Nanobody design against an MmcQ/YjbR family DNA-binding protein from Sphingomonas

Target sequence: MTDFLSRIRDIAMLLPGTTEQGGDGEIHFLVKGSPFLRVSGTSSAIHLCVADEGQEPHWSEVTLSADSDWTLVEDRIARSWELVAPTELLEAGGR

Starting nanobody, numbered sequentially along the chain: QVQLQESGGGLVQPGGSLRLSCAASGTPISDLLMGWYRQAPGKERELVASILFSGRTFYAESVEGRFTISRDNVKNTLYLQMNSLKPEDTAMYYCRDALSNSWGQGTQVTVSS

Here is the predicted structure of the unmutated complex.
């Protein structure tokens, strides 16, 4: 359980402008004050923003397990950050 | 246990360039989750650039367009190319692997006219 949260935090905090707010069994990661990643009280479920081509962003749940592909999880976190981050940060980094 | 060693710092004039290196040993660099950080006197350490497992890179707004992070999996080395340096870039620069929370010893960059 706590291993997933620690790795999620490690990934999220490598995205510029990211801050963490915790409490009441849920941890939020924000970019310039806008949330892009939430970790539930179980810490095996995370919520992040997704958007298919041409669609508006929406929140989606990803369930983590010992078999999770962490490269894929990393990519989903980074994409959520991209959907939420101010344009200035997008021009500075990200692919 | 990963071990990290920075090099390449020095004294340069404004507008100059430096390339920092961070040699990793003990683990292939492609398995690490790495970034460059800096700490100026009297300030908190800040993330400057990062590179994720996929090779995607991210930069602090203050260095946008001037710095480039990269890695060489053959040499097991992380790089930070710093161009158009400003006095505000003066700091001790550290590389870090977030997974193990391992830090290098730092390399000083001083930008002064």

Every structure and binding effect described here is a computed prediction, and nothing has been measured.

1. Problem: How does L to G at position 99, in the binder's CDR3, compare with the starting design? Solution: The mutant ranks higher and becomes the incumbent, the design that later changes build on. L99 only grazes target R7 and D10, and glycine still grazes D10, so little packing is sacrificed. The contacts do not explain the gain, particularly as binder E61 loses its salt bridge to target K32.

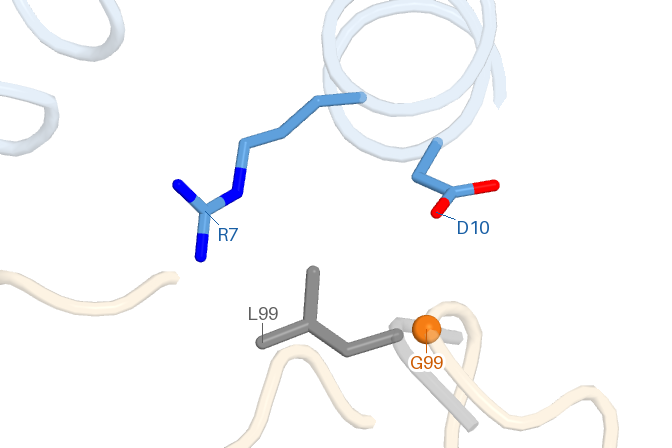
L to G at position 99, with the old side chain gray, the new residue orange and target R7 and D10 blue. In every panel, a dashed line is a polar contact in that particular model; the description keeps to bonds found in a majority of the models.

2. Problem: What follows from F to R at position 58, in CDR2, together with G to L at position 99? Solution: The pair is predicted to destabilize the complex severely, leaving no reliable binding arrangement. F58 rests against target L15, P16 and W81, a nonpolar patch ill suited to a charge. Since L99 merely restores the starting residue, arginine is the likely cause.

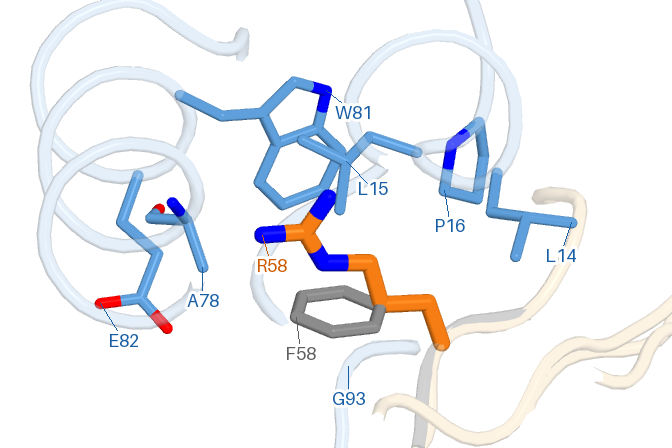
F to R at position 58, overlaid on the earlier pose near target L15, P16 and W81.

3. Problem: What does S to A at position 50, in CDR2, do? Solution: It is predicted to diminish binding. Serine both touches target L14 and hydrogen bonds to its backbone, whereas alanine keeps only the touch. The missing hydroxyl probably accounts for the decline, despite a new contact between binder E61 and target L89.

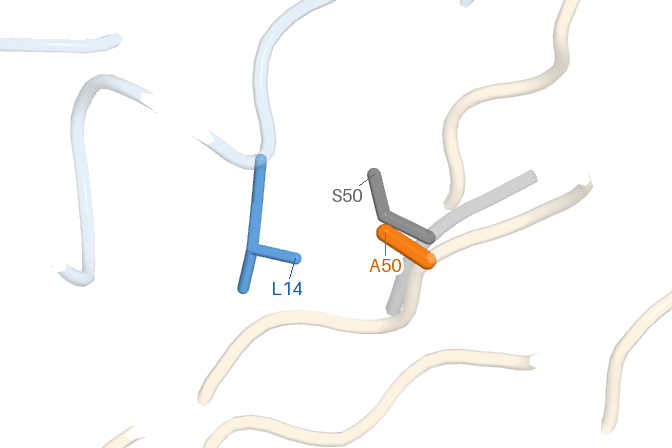
S to A at position 50, beside target L14.

4. Problem: How does S fare in place of L at position 52, in CDR2? Solution: The mutant is a far poorer predicted binder, with no dependable pose. Leucine lies against target L14 and E74, and a short, polar serine presumably cannot fill that space.

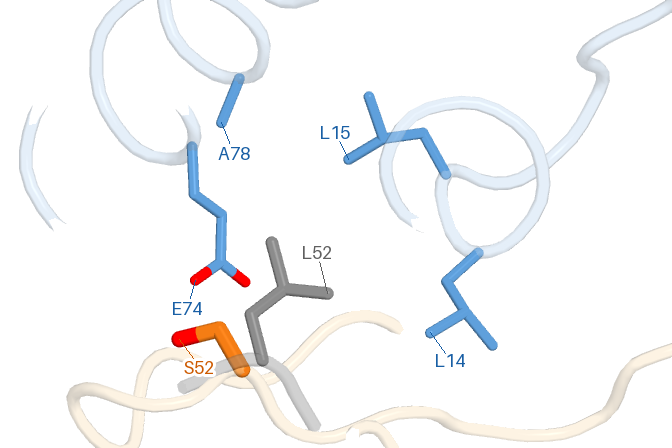
L to S at position 52, among target L14, L15, E74 and A78.

5. Problem: What is the effect of Y to L at position 59, in CDR2? Solution: The change is predicted to be tolerated, with no clear gain, so the incumbent stays. Tyrosine only brushes target P16, L89 and A92, and leucine brushes P16 alone. The ring appears to contribute little.

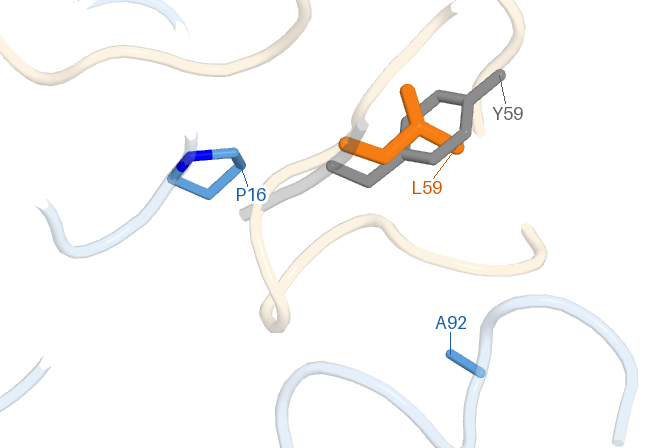
Y to L at position 59, near target P16 and A92.

6. Problem: What happens with L to P at position 33, in CDR1, plus S to F at position 50? Solution: The combination is predicted to be highly damaging, and the binder cannot be placed with confidence. L33 covers target D10, I11 and L14, while S50 bonds to the backbone of L14. Proline may distort the binder's chain and phenylalanine may crowd the interface, but their effects cannot be separated.

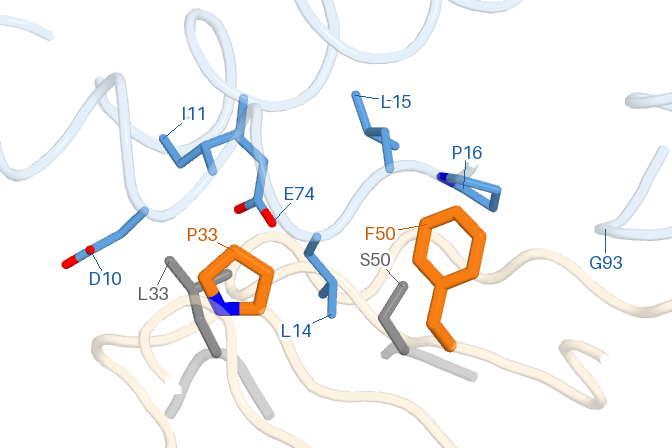
L to P at position 33 and S to F at position 50, around target D10, I11 and L14.

7. Problem: Where does L to A at position 52 rank? Solution: It ranks far below the incumbent. Alanine still meets target E74 but no longer reaches L14, and binder S54 loses its backbone hydrogen bond to E74. Being nonpolar is apparently insufficient without leucine's reach.

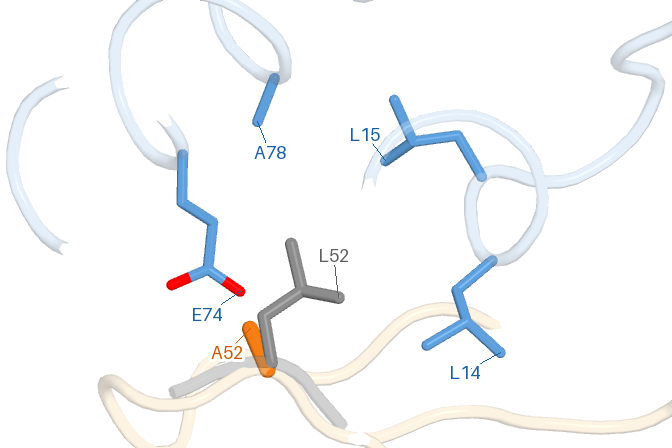
L to A at position 52, with target L14, L15, E74 and A78.

8. Problem: What comes of L to V at position 52 combined with Y to R at position 59? Solution: Together they are predicted to diminish binding sharply. Valine holds no lasting contact where leucine met target L14 and E74, and arginine only skims target P16, A92 and G94. Relief of a like-charge approach between binder E61 and target E88 does not compensate. Shortening residue 52 is a plausible cause, though neither change is tested alone.

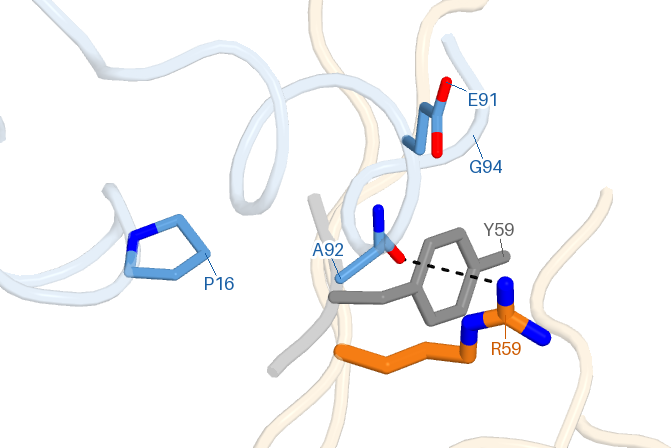
Y to R at position 59, near target P16, E91, A92 and G94.

9. Problem: How does the complex respond to L to G at position 52? Solution: The change is predicted to destabilize it greatly, and no convincing pose emerges. Glycine has no side chain to set against target L14 and E74, and, as with serine and alanine, lost filling is the likely problem.

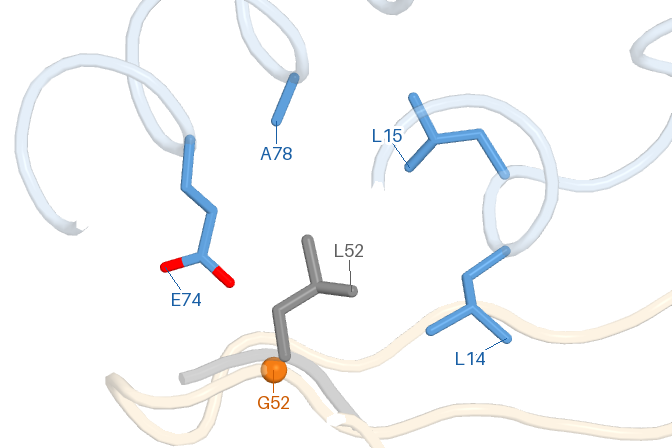
L to G at position 52, overlaid on the earlier pose beside target L14 and E74.

10. Problem: What does T to V at position 57, in CDR2, accomplish? Solution: The mutant ranks about level with the incumbent and is not kept. Threonine lightly touches target G93 and G94, while the similarly shaped valine makes backbone-to-backbone hydrogen bonds with G94 and R95. Bonds to this possibly flexible chain end may be worth little.

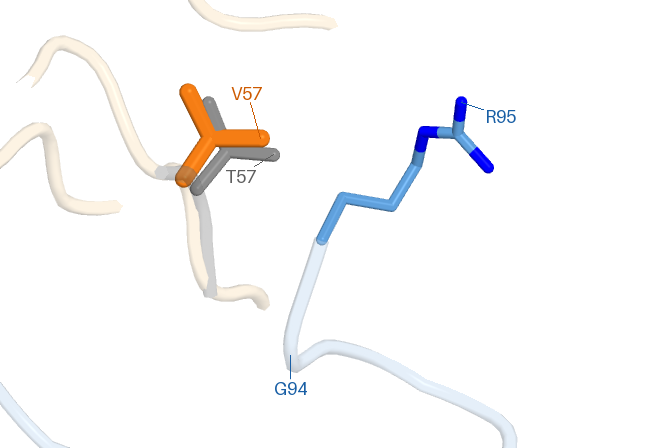
T to V at position 57, beside target G94 and R95.

11. Problem: What is the result of F to N at position 53, in CDR2? Solution: It is predicted to boost binding, and the mutant becomes the incumbent. The ring's contact with target E74 disappears, but the backbone hydrogen bond to E74 survives, and binder A98 gains contact with target L14. The backbone seems to do the useful work, and a greasy ring may be an indifferent neighbor for glutamate.

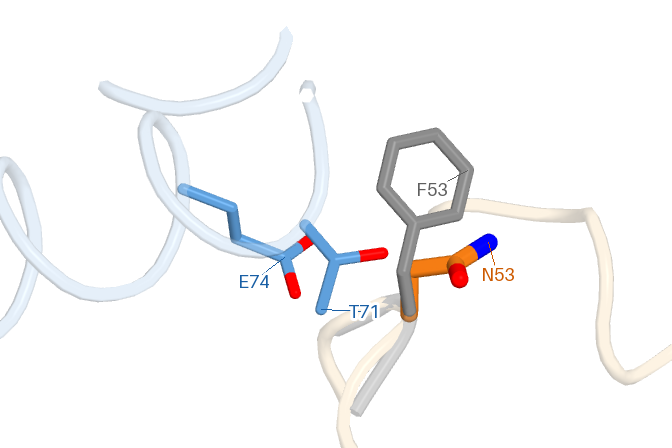
F to N at position 53, near target T71 and E74.

12. Problem: How do L to W at position 33 and R to S at position 56, in CDR2, perform together? Solution: This mutant ranks much lower. Tryptophan keeps target I11 and L14 and hydrogen bonds to E74, but gives up D10. Serine forfeits arginine's salt bridge to target E82 and finds no steady partner. Binder F58 gains target A78, while binder Y59 loses target A92. Either change could be responsible.

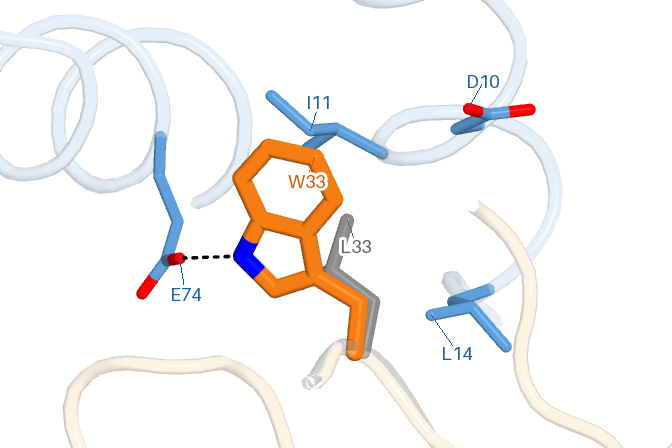
L to W at position 33, with target D10, I11, L14 and E74.

13. Problem: What about R to K at position 56? Solution: Lysine is predicted to be tolerated, offering no advantage, so arginine stays. Both form a salt bridge with target E82, which suggests that either long, positive side chain can serve.

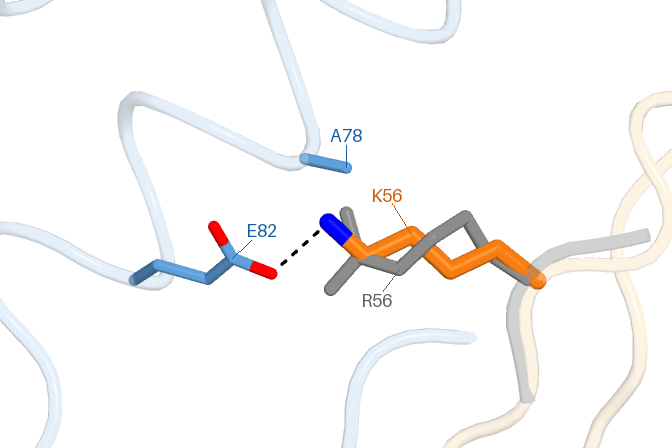
R to K at position 56, near target A78 and E82.

14. Problem: How does G to E at position 99 affect the design? Solution: Predicted binding is essentially unchanged, and glycine is retained. Glutamate, like glycine, only grazes target D10, perhaps too loosely for the like charges to matter. Binder A98 loses contact with target L14 at no evident cost.

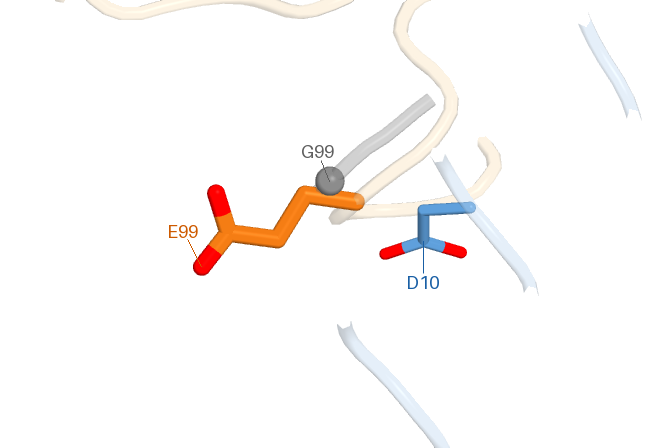
G to E at position 99, near target D10.

15. Problem: What is expected of S to Y at position 50? Solution: It is predicted to be severely damaging, with no trustworthy placement on the target. Tyrosine has a hydroxyl too, but at the tip of a large ring. It probably cannot fit where serine nestles against target L14 and bonds to its backbone.

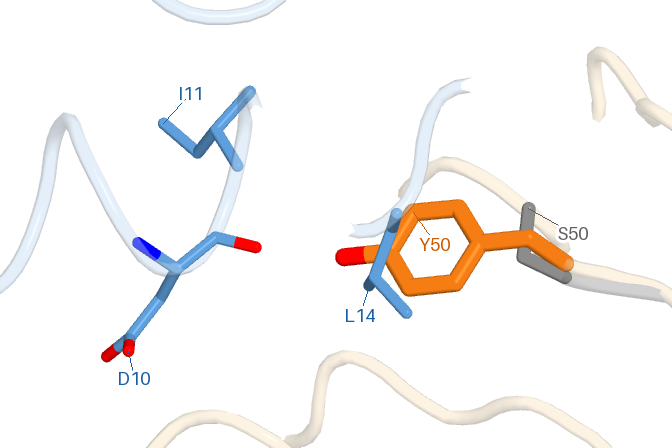
S to Y at position 50, overlaid on the earlier pose near target D10, I11 and L14.

16. Problem: How does L to F at position 33 compare with the incumbent? Solution: The mutant is a much poorer predicted binder. Phenylalanine retains target I11 and L14 but trades D10 for E74, and binder Y59 loses target A92. The tryptophan mutant shows a similar shift, suggesting that a bulky ring here unseats the binder.

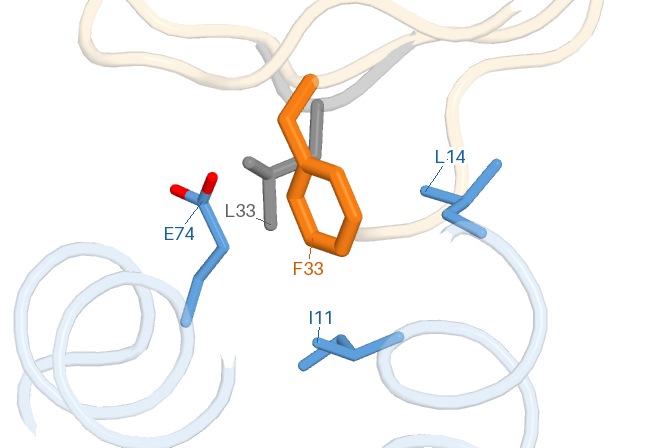
L to F at position 33, with the old binder overlaid on the new pose near target I11, L14 and E74.

17. Problem: What results from N to A at position 53 along with Y to S at position 59? Solution: The pair is predicted to be advantageous and is carried into the incumbent. Alanine preserves the backbone hydrogen bond to target E74. Where tyrosine now leans on target A92, serine only brushes P16, A92 and G93, and binder A98 loses target L14. These contacts do not explain the gain, and neither change can be credited alone.

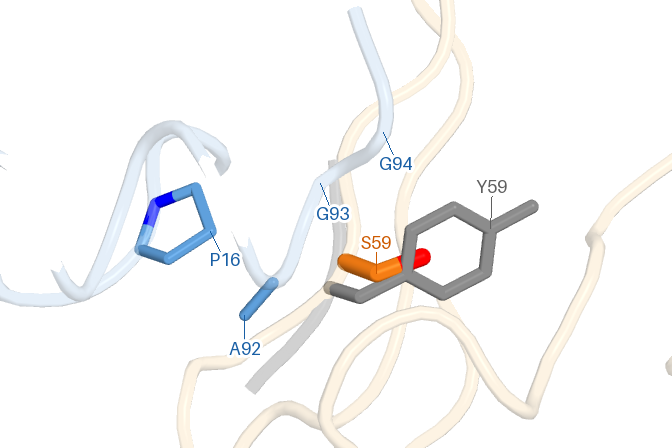
Y to S at position 59, near target P16, A92, G93 and G94.

18. Problem: How does S to L at position 50 fare alongside L to A at position 52? Solution: The mutant ranks far lower and has no well-defined pose. It removes serine's hydrogen bond to target L14 and shortens the side chain that spans target L14 and E74. Alanine at 52 already fares badly alone, and bulk at 50 evidently does not rescue it.

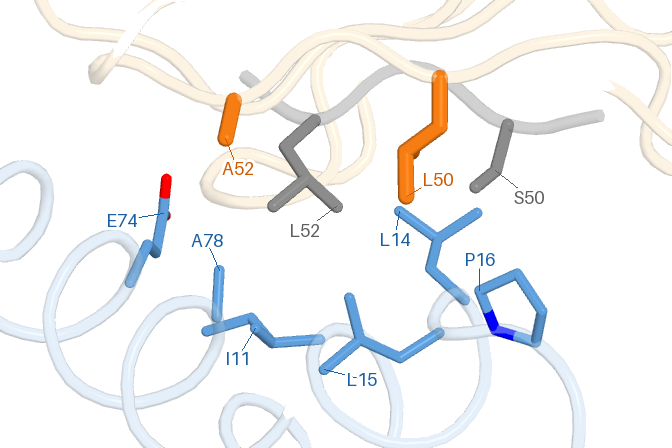
S to L at position 50 and L to A at position 52, around target L14, L15 and E74.

19. Problem: What do S to R at position 50 and A to L at position 53 do together? Solution: They are predicted to destabilize the complex heavily, leaving its arrangement uncertain. The incumbent hydrogen bonds to target L14 through S50 and to target E74 through the backbone of A53. Arginine is the likelier culprit, since position 53 has accommodated even phenylalanine, but this is not tested separately.

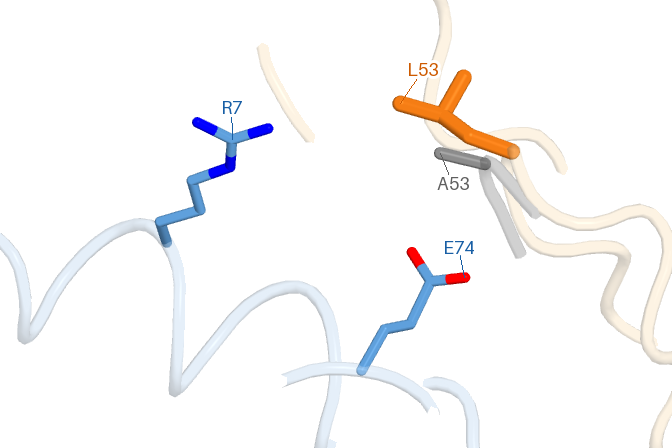
A to L at position 53, overlaid on the earlier pose near target R7 and E74.

The best design overall is mutant 17, which ranks far above the start and has a confidently predicted interface. It carries F to A at position 53, Y to S at position 59 and L to G at position 99.

Final sequence: QVQLQESGGGLVQPGGSLRLSCAASGTPISDLLMGWYRQAPGKERELVASILASGRTFSAESVEGRFTISRDNVKNTLYLQMNSLKPEDTAMYYCRDAGSNSWGQGTQVTVSS

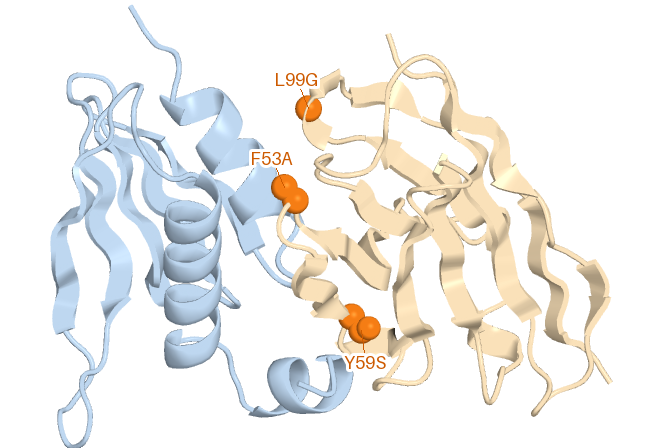
The final complex, with the target pale blue, the binder pale orange and side chains that differ from the start as orange spheres.

The predictions favor a close fit around target L14, which binder L33, L47, S50 and L52 surround. They prefer leucine at 33 and 52, and serine at 50 for its small size and its bond to the target backbone. Binder F58 supplies a nonpolar ring for target L15, P16 and W81. Target E74 takes hydrogen bonds from the backbone at binder positions 53 and 54 and from the S54 side chain. Position 56 appears to suit arginine or lysine facing target E82, with arginine also reaching D75. Positions 53, 59 and 99 are more permissive, and the best design has small residues at each. The predictions argue against aromatic rings at 33, bulk or loss of the hydroxyl at 50, shorter side chains at 52 and, probably, a positive charge at 58.